Student: The target is a cupredoxin-like domain-containing protein from Actinomycetes.

Target sequence: MALELAGSPWAASRVAQTVGFSGAPADVAAATVVGGQQMAVITARTGSYSPENVQVRSGVPTTLVVQSVGAQGCVRSFVIRGEQKVLPVHGETRVELGVLQPGRLDYACGMGMYTGVITIV

Starting minibinder: DEFSEKMKLFANDFFNEVEEEVKDEKIQNIAIILLMNMYKKFKKEYENGKSLKEIAKDFIKNAKNKKLKIFFKIMKKYLKKHFLQ

Predicted starting complex, target first:
């Protein structure tokens, strides 16, 4: 992959190996699968959940991890599958989603002002 | 829309001040529930044709018997800021 040196966009580093760094939106991520368990991570901050789109595989037991980083406001009222969880200001909240079918799973704050989606492939 | 924009500003200010004033997580959770209940009521009133000013004035007037004085004070402050100005 090209290195981004002075004078050339392709002289240095890889766009593909830096998919999340140079070629893809910052708010799109893929989950990780380790030992037949799938983990998707989002971050709750004041005013946002990031990334706004997380891709997961269907058919794998899935845990959503919500990392709160100075989270204040509506984001602390986290709603997924009709269940509200009150997030801490700092810390981790684990949501066991189980084995998911292909489709989408929306989440939002309790006022619907900040949202995100889990895209299940 | 203007309702969503004003509620976002109100909620951000409300929760920020609650975070500063109240450190107990259980008490903070009450504030979250209170705001969500207020939001649902305001949204219905707005959809039924009330203006933002009417919604805020009615809430402040009708909250006379609130037992959670610190949250009421903060709500009133930021309703005045965002809905009445």
């Amino acid at each position: 992959m090209a290195l981004e040196l002075a004078g050339s966009p392709w002289a240095a580093s890889r766009v593909a190996q830096t998919v999340g760094f140079s070629g893809a939106p910052a708010d799109v991520a893929a989950a990780t699968v380790v030992g037949g368990q799938q983990m998707a991570v989002i971050t709750a901050r004041t005013g946002s959940y990031s990334p706004e789109n997380v891709q997961v595989r269907s058919g794998v037991p899935t845990t959503l991890v919500v990392q709160s980083v100075g989270a204040q406001g509506c984001v602390r009222s986290f709603v997924i599958r009709g269940e509200q969880k009150v997030l801490p200001v700092h810390g981790e909240t684990r949501v066991e989603l189980g084995v998911l079918q292909p489709g989408r799973l929306d989440y939002a704050c309790g006022m619907g002002m900040y949202t995100g989606v889990i895209t299940i492939v | 829309d203007e309702f969503s924009e004003k509620m976002k500003l109100f909620a951000n200010d409300f929760f920020n001040e609650v975070e500063e004033e109240v450190k107990d997580e259980k008490i903070q959770n009450i504030a979250i529930i209170l705001l969500m209940n207020m939001y649902k009521k305001f949204k219905k009133e707005y959809e039924n044709g009330k203006s933002l000013k009417e919604i805020a004035k009615d809430f402040i007037k009708n909250a006379k018997n609130k037992k959670l004085k610190i949250f009421f004070k903060i709500m009133k402050k930021y309703l005045k800021k965002h809905f009445l100005q």

Tutor: All structures and binding outcomes here are computed, not measured.

Student: Binder L35, in helix 2, grazes target M111. Is it correct that L35M is predicted to outperform the starting design?

Tutor: Correct, by a large margin, and it becomes the working design. M35 still only grazes M111. Flexible methionine may fit more easily, but the contacts do not explain so large a gain.

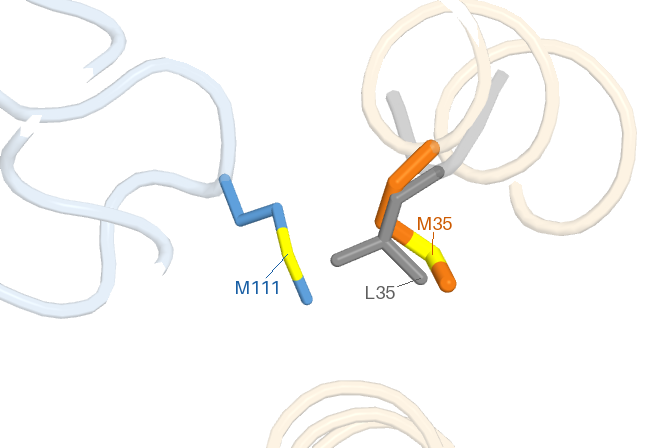
L35M beside target M111, with the old side chain gray, the new one orange and target residues blue. Here and below, any dashes link polar atoms that lie close in one sampled model; the discussion ignores those that don't recur across predictions.

Student: Binder E19, in helix 1, rests against target Q72 and hydrogen-bonds to it. What is the predicted outcome of E19D?

Tutor: A reduction. D19 still touches Q72 but loses the hydrogen bond. Aspartate keeps the charge and is one carbon shorter, so reach probably matters.

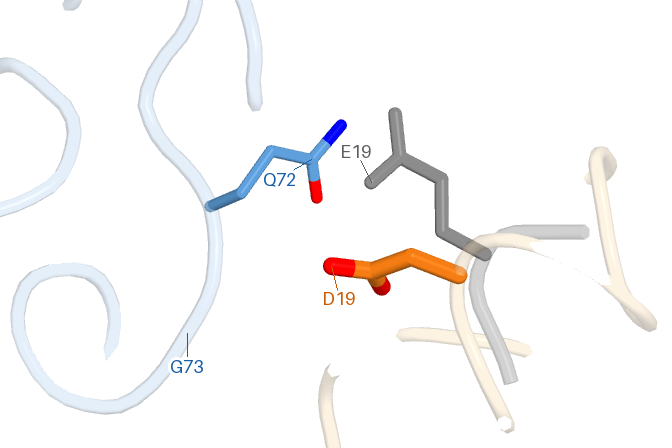
E19D with target Q72 and G73.

Student: Binder E25, in helix 2, forms a salt bridge with target R76, lies against V89 and hydrogen-bonds to its backbone. Is E25D predicted to be better, worse or a tie?

Tutor: Worse. D25 merely brushes R76, losing the bridge and the V89 contacts. The shorter acid apparently cannot span the gap.

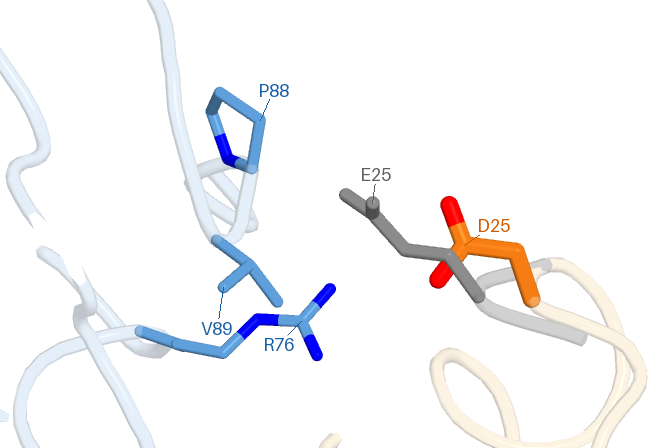
E25D with target R76, P88 and V89.

Student: Would the variant with A11W, Q28S, N29F and M36T be predicted to bind weaker or stronger? Binder A11 touches target M111, and Q28 skims Q72, R76 and V89. N29 hydrogen-bonds to R76 and touches V86, while M36 covers S77, G110 and M111.

Tutor: Much weaker, the prediction says. No reliable bound arrangement emerges, so there are no new contacts to read. Tryptophan may crowd M111 and threonine may leave a gap, but no replacement can be blamed individually.

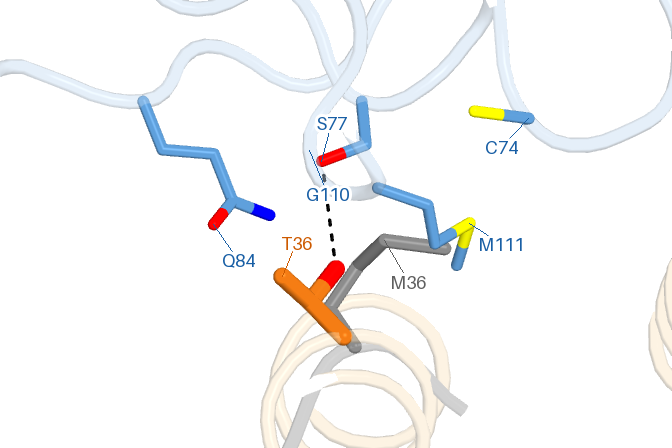
M36T with target C74, S77, Q84, G110 and M111.

Student: Binder F15 lies against target G73, E25 holds R76 and V89, and I33 brushes V86. Is it correct that F15D, E25L and I33T together beat the working design in the prediction?

Tutor: Incorrect; the variant falls far short. D15 gains a salt bridge to target R76 and a hydrogen bond to the G73 backbone, and T33 hydrogen-bonds to Q84. But L25 only skims R76 and P88, and binder E19 and N29 lose their respective links to Q72 and R76. The new polar contacts seemingly cannot repay those losses and the missing ring.

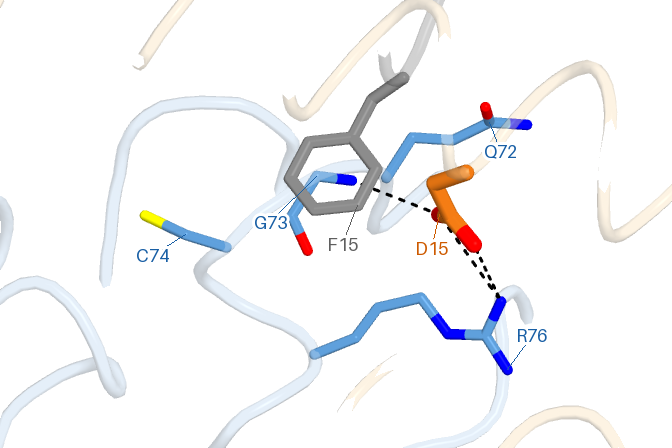
F15D with target Q72, G73, C74 and R76.

Student: What is the predicted outcome of A11W, E25K, I32K and I33Q? Binder A11 meets target M111, E25 holds R76 and V89, I32 rests on R76 and S77, and I33 brushes V86.

Tutor: A large reduction, with no trustworthy placement of the binder. Lysines near target R76 plausibly repel it, and tryptophan may again be too bulky, though neither idea is tested alone.

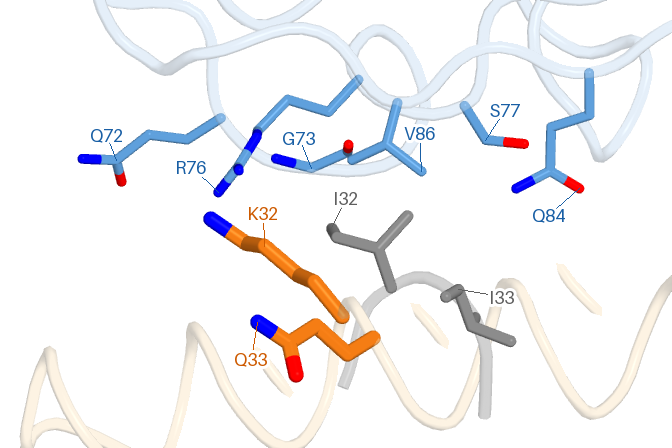
I32K and I33Q with target Q72, G73, R76, S77, Q84 and V86.

Student: Binder F15 sits against target G73. How does the prediction tag F15L alone: better, worse or tie?

Tutor: Far worse. L15 still touches G73, and binder Q28 even gains a hydrogen bond to target R76, so the contacts do not account for the drop. Glycine leaves the backbone exposed, and a branched leucine may fit that surface poorly.

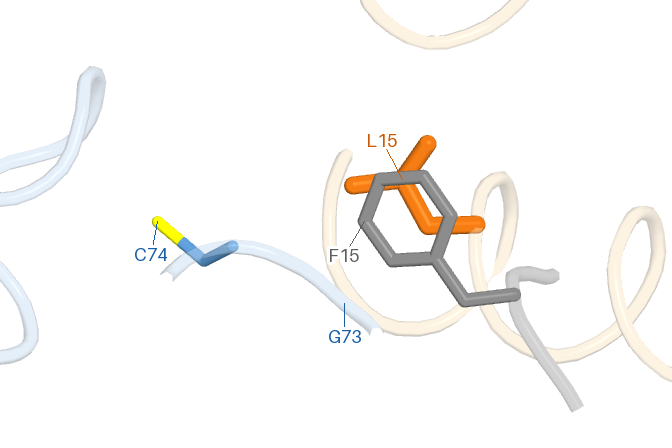
F15L with target G73 and C74.

Student: Is the variant with E21R, N29D and M36Y expected to bind weaker or stronger? Binder E21 has no lasting target contact, N29 hydrogen-bonds to target R76 and touches V86, and M36 covers S77, G110 and M111.

Tutor: Much stronger, by prediction, and this becomes the working design. R21 stays out of contact. D29 keeps V86 and forms a salt bridge with R76, while Y36 lies across V79, Q84 and G110. In binder helix 1, F15 adds target C74 and M111, and E19 hydrogen-bonds to the G73 backbone, although M7 eases off M111. Charge pairing and a broad ring on the target's strands are plausible causes, but their shares cannot be separated.

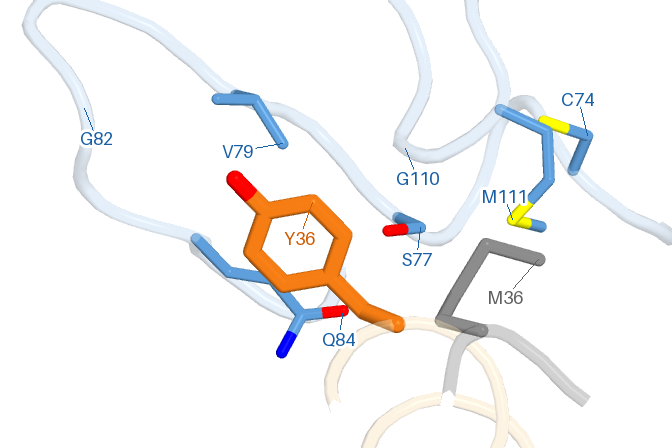
M36Y with target C74, S77, V79, G82, Q84, G110 and M111.

Student: Binder F15 now touches target G73, C74 and M111. D29 pairs with R76, both D29 and I33 touch V86, and Y36 covers V79, Q84 and G110. Is it correct that F15Y, D29F, I33V and Y36S together are predicted to outperform the working design?

Tutor: Incorrect; the variant does far worse and yields no dependable complex. Removing both the acid at 29 and the ring at 36 could explain that, but the other replacements may contribute.

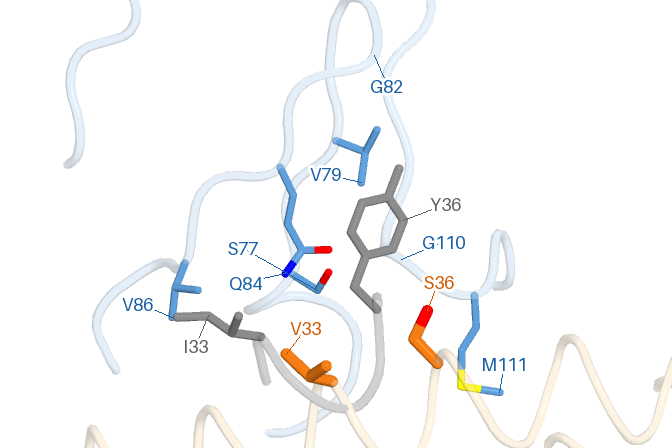
Y36S and I33V with target S77, V79, G82, Q84, V86, G110 and M111.

Student: What does the prediction give for E19I, Q28I, D29E and Y36F? Binder E19 contacts target Q72 and the G73 backbone, Q28 hydrogen-bonds to R76, D29 engages R76 and V86, and Y36 covers V79, Q84 and G110.

Tutor: No meaningful shift, so the working design stays. F36 covers the same patch, suggesting that the hydroxyl is dispensable. I19 keeps Q72 and E29 keeps V86, but the polar links from 19, 28 and 29 vanish, as does binder E25's hold on target V89. New contacts from binder M7, F10 and A11 to target M111 and M113 may compensate.

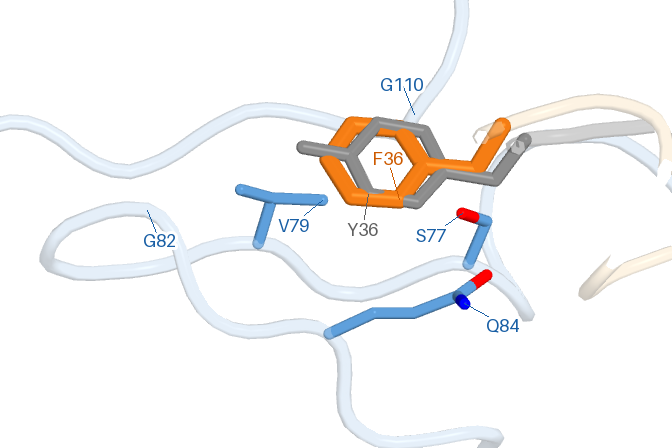
Y36F with target S77, V79, G82, Q84 and G110.

Student: Binder N12, in helix 1, grazes target M113. Is the predicted tag for N12S better, worse or tie?

Tutor: Tie, and N12 stays. Serine grazes M113 too, so this marginal contact seems to ask little of the side chain.

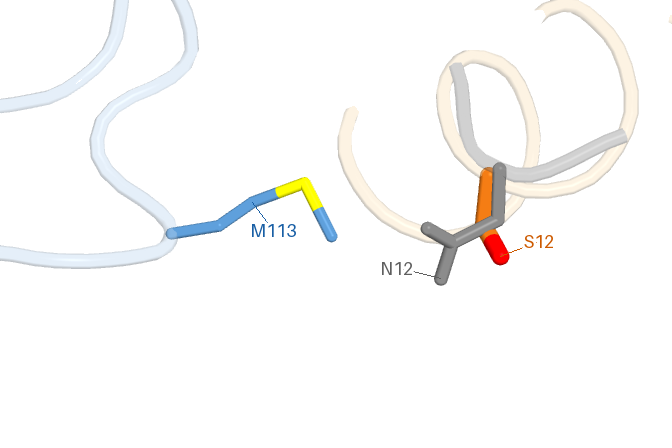
N12S with target M113.

Student: With binder F15 against target G73, C74 and M111, would the F15M variant be predicted to bind weaker or stronger?

Tutor: Probably neither; the predictions are roughly equal, and F15 stays. M15 keeps only G73, while binder M7 gains target M111 and E25 gains P88. Methionine may adapt where leucine cannot, although leucine is tested in an earlier working design.

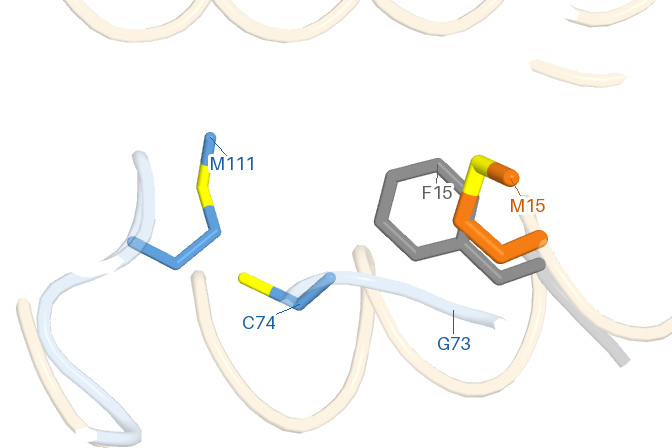
F15M with target G73, C74 and M111.

Student: Binder M7 only skims target M111, while I55 in helix 3 and I70 and F72 in helix 4 make no lasting target contact. Is it correct that M7F, I55L, I70L and F72I together are predicted to do better?

Tutor: Correct, and this becomes the working design. F7 settles against M111, and aromatic rings generally pair well with methionine. The other replacements remain out of contact but could adjust the binder's fold, so F7 cannot take sole credit.

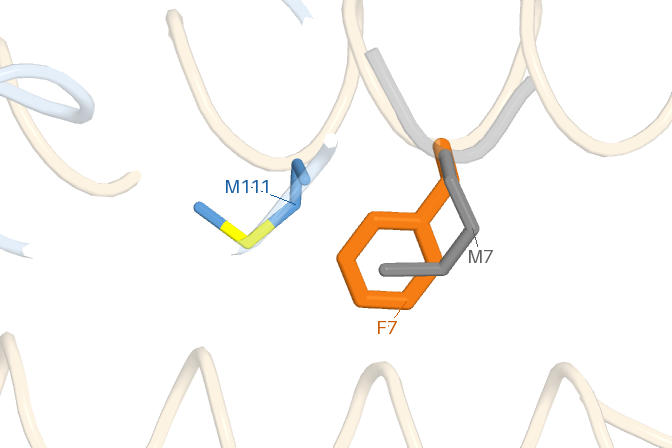
M7F with target M111.

Student: With binder F7 resting on target M111, what is the predicted outcome of F7V?

Tutor: No meaningful shift, and F7 is retained. Valine also sits against M111, though binder N12 loses its contact with target M113. A ring therefore seems unnecessary here.

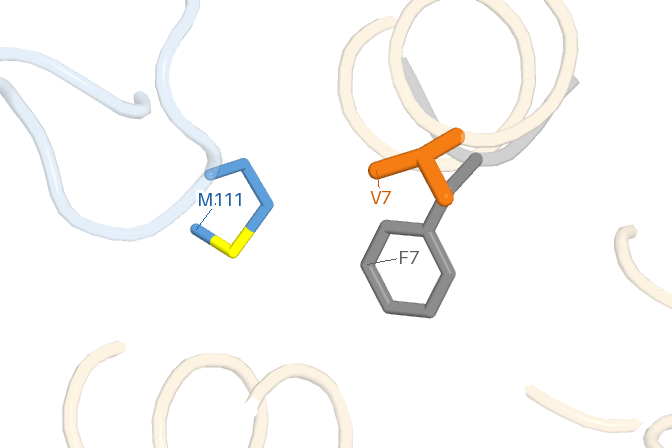
F7V with target M111.

Student: Binder E19 now simply rests against target Q72. In this working design, is E19D predicted to be better, worse or a tie?

Tutor: Worse again. D19 only skims Q72 and G73. With isoleucine tolerated in an earlier combination, keeping good contact with this loop may matter more than carrying a charge.

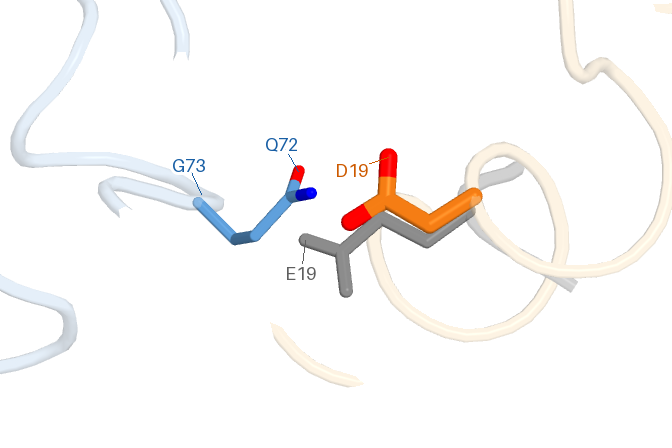
E19D with target Q72 and G73.

Student: Is the variant with E19L, I32V, M35S and Y36R predicted to bind weaker or stronger? Binder E19 touches target Q72, I32 rests on R76, S77 and V86, M35 grazes M111, and Y36 covers V79, Q84 and G110.

Tutor: The prediction is much weaker. Each new residue keeps the same partners, with S35 closer against M111 and R36 adding a hydrogen bond to the G110 backbone. Binder F10 and A11 gain target M111 and M113 respectively, but Q28 loses its bond to R76 and D29 leaves V86. Smaller side chains at 32 and 35, or a charge on a partly nonpolar patch, may be costly, though the contacts single out no cause.

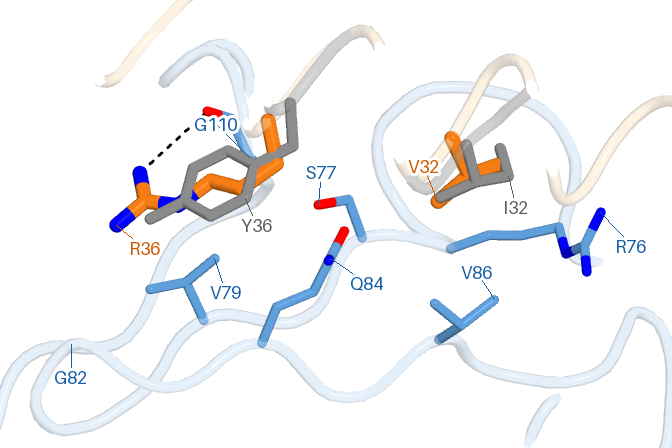
Y36R and I32V with target R76, S77, V79, G82, Q84, V86 and G110.

Student: Binder D29 engages target R76 and V86, I32 rests on R76, S77 and V86, and Y36 covers V79, Q84 and G110. Is it correct that D29R, I32T and Y36H together are predicted to outperform the working design?

Tutor: Incorrect; the variant underperforms badly. R29 trades the salt bridge for a hydrogen bond to the V86 backbone, T32 keeps its neighbours, and H36 bonds to the G110 backbone but loses V79. Binder A11, N12 and Y39 also lose target M111, M113 and G110 respectively. A positive charge near R76 and poorer nonpolar coverage probably outweigh the new bonds.

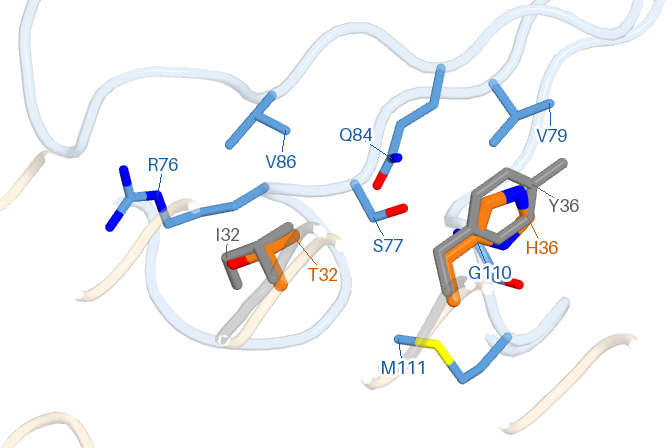
Y36H and I32T with target R76, S77, V79, Q84, V86, G110 and M111.

Student: Which design comes out best overall?

Tutor: The one carrying M7F, E21R, N29D, L35M, M36Y, I55L, I70L and F72I. Its interface is modelled with confidence, and it is predicted to bind far better than the start.

Final sequence: DEFSEKFKLFANDFFNEVEERVKDEKIQDIAIILMYNMYKKFKKEYENGKSLKELAKDFIKNAKNKKLKLFIKIMKKYLKKHFLQ

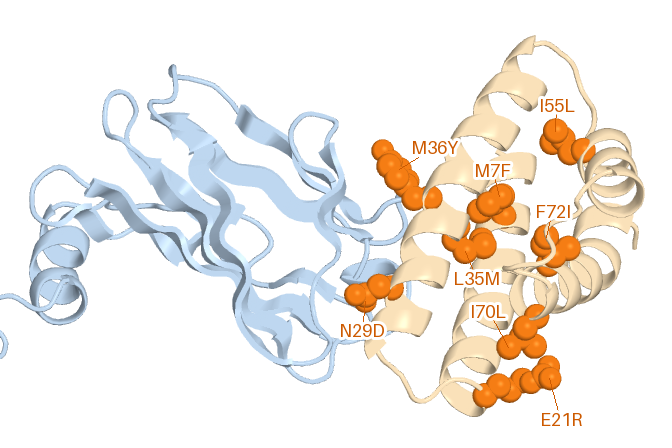
The final complex, with the target pale blue, the binder pale orange and side chains that differ from the start as orange spheres.

Student: What does this target want from a binder?

Tutor: The predictions favor acids around target R76: glutamate at binder 25, long enough to reach V89 too, and aspartate at 29, supported by Q28, although one combination ties without the links from 28 and 29. They favor nonpolar cover for the target's strands, with isoleucines at binder 32 and 33 over V86, and tyrosine or phenylalanine at 36 over V79, Q84 and G110.

Around target M111 and M113, they favor binder F7 or V7, a small A11, M35 and the unvaried K8 and Y39. The target's Q72 to C74 stretch suits phenylalanine or methionine at binder 15 and glutamate at 19.

They disfavor aspartate at binder 19 or 25 and leucine at 15. Less certainly, since these appear only in combinations, they disfavor positive charges near target R76, tryptophan at binder 11, and small or strongly polar residues at 32 and 36, even when new hydrogen bonds form.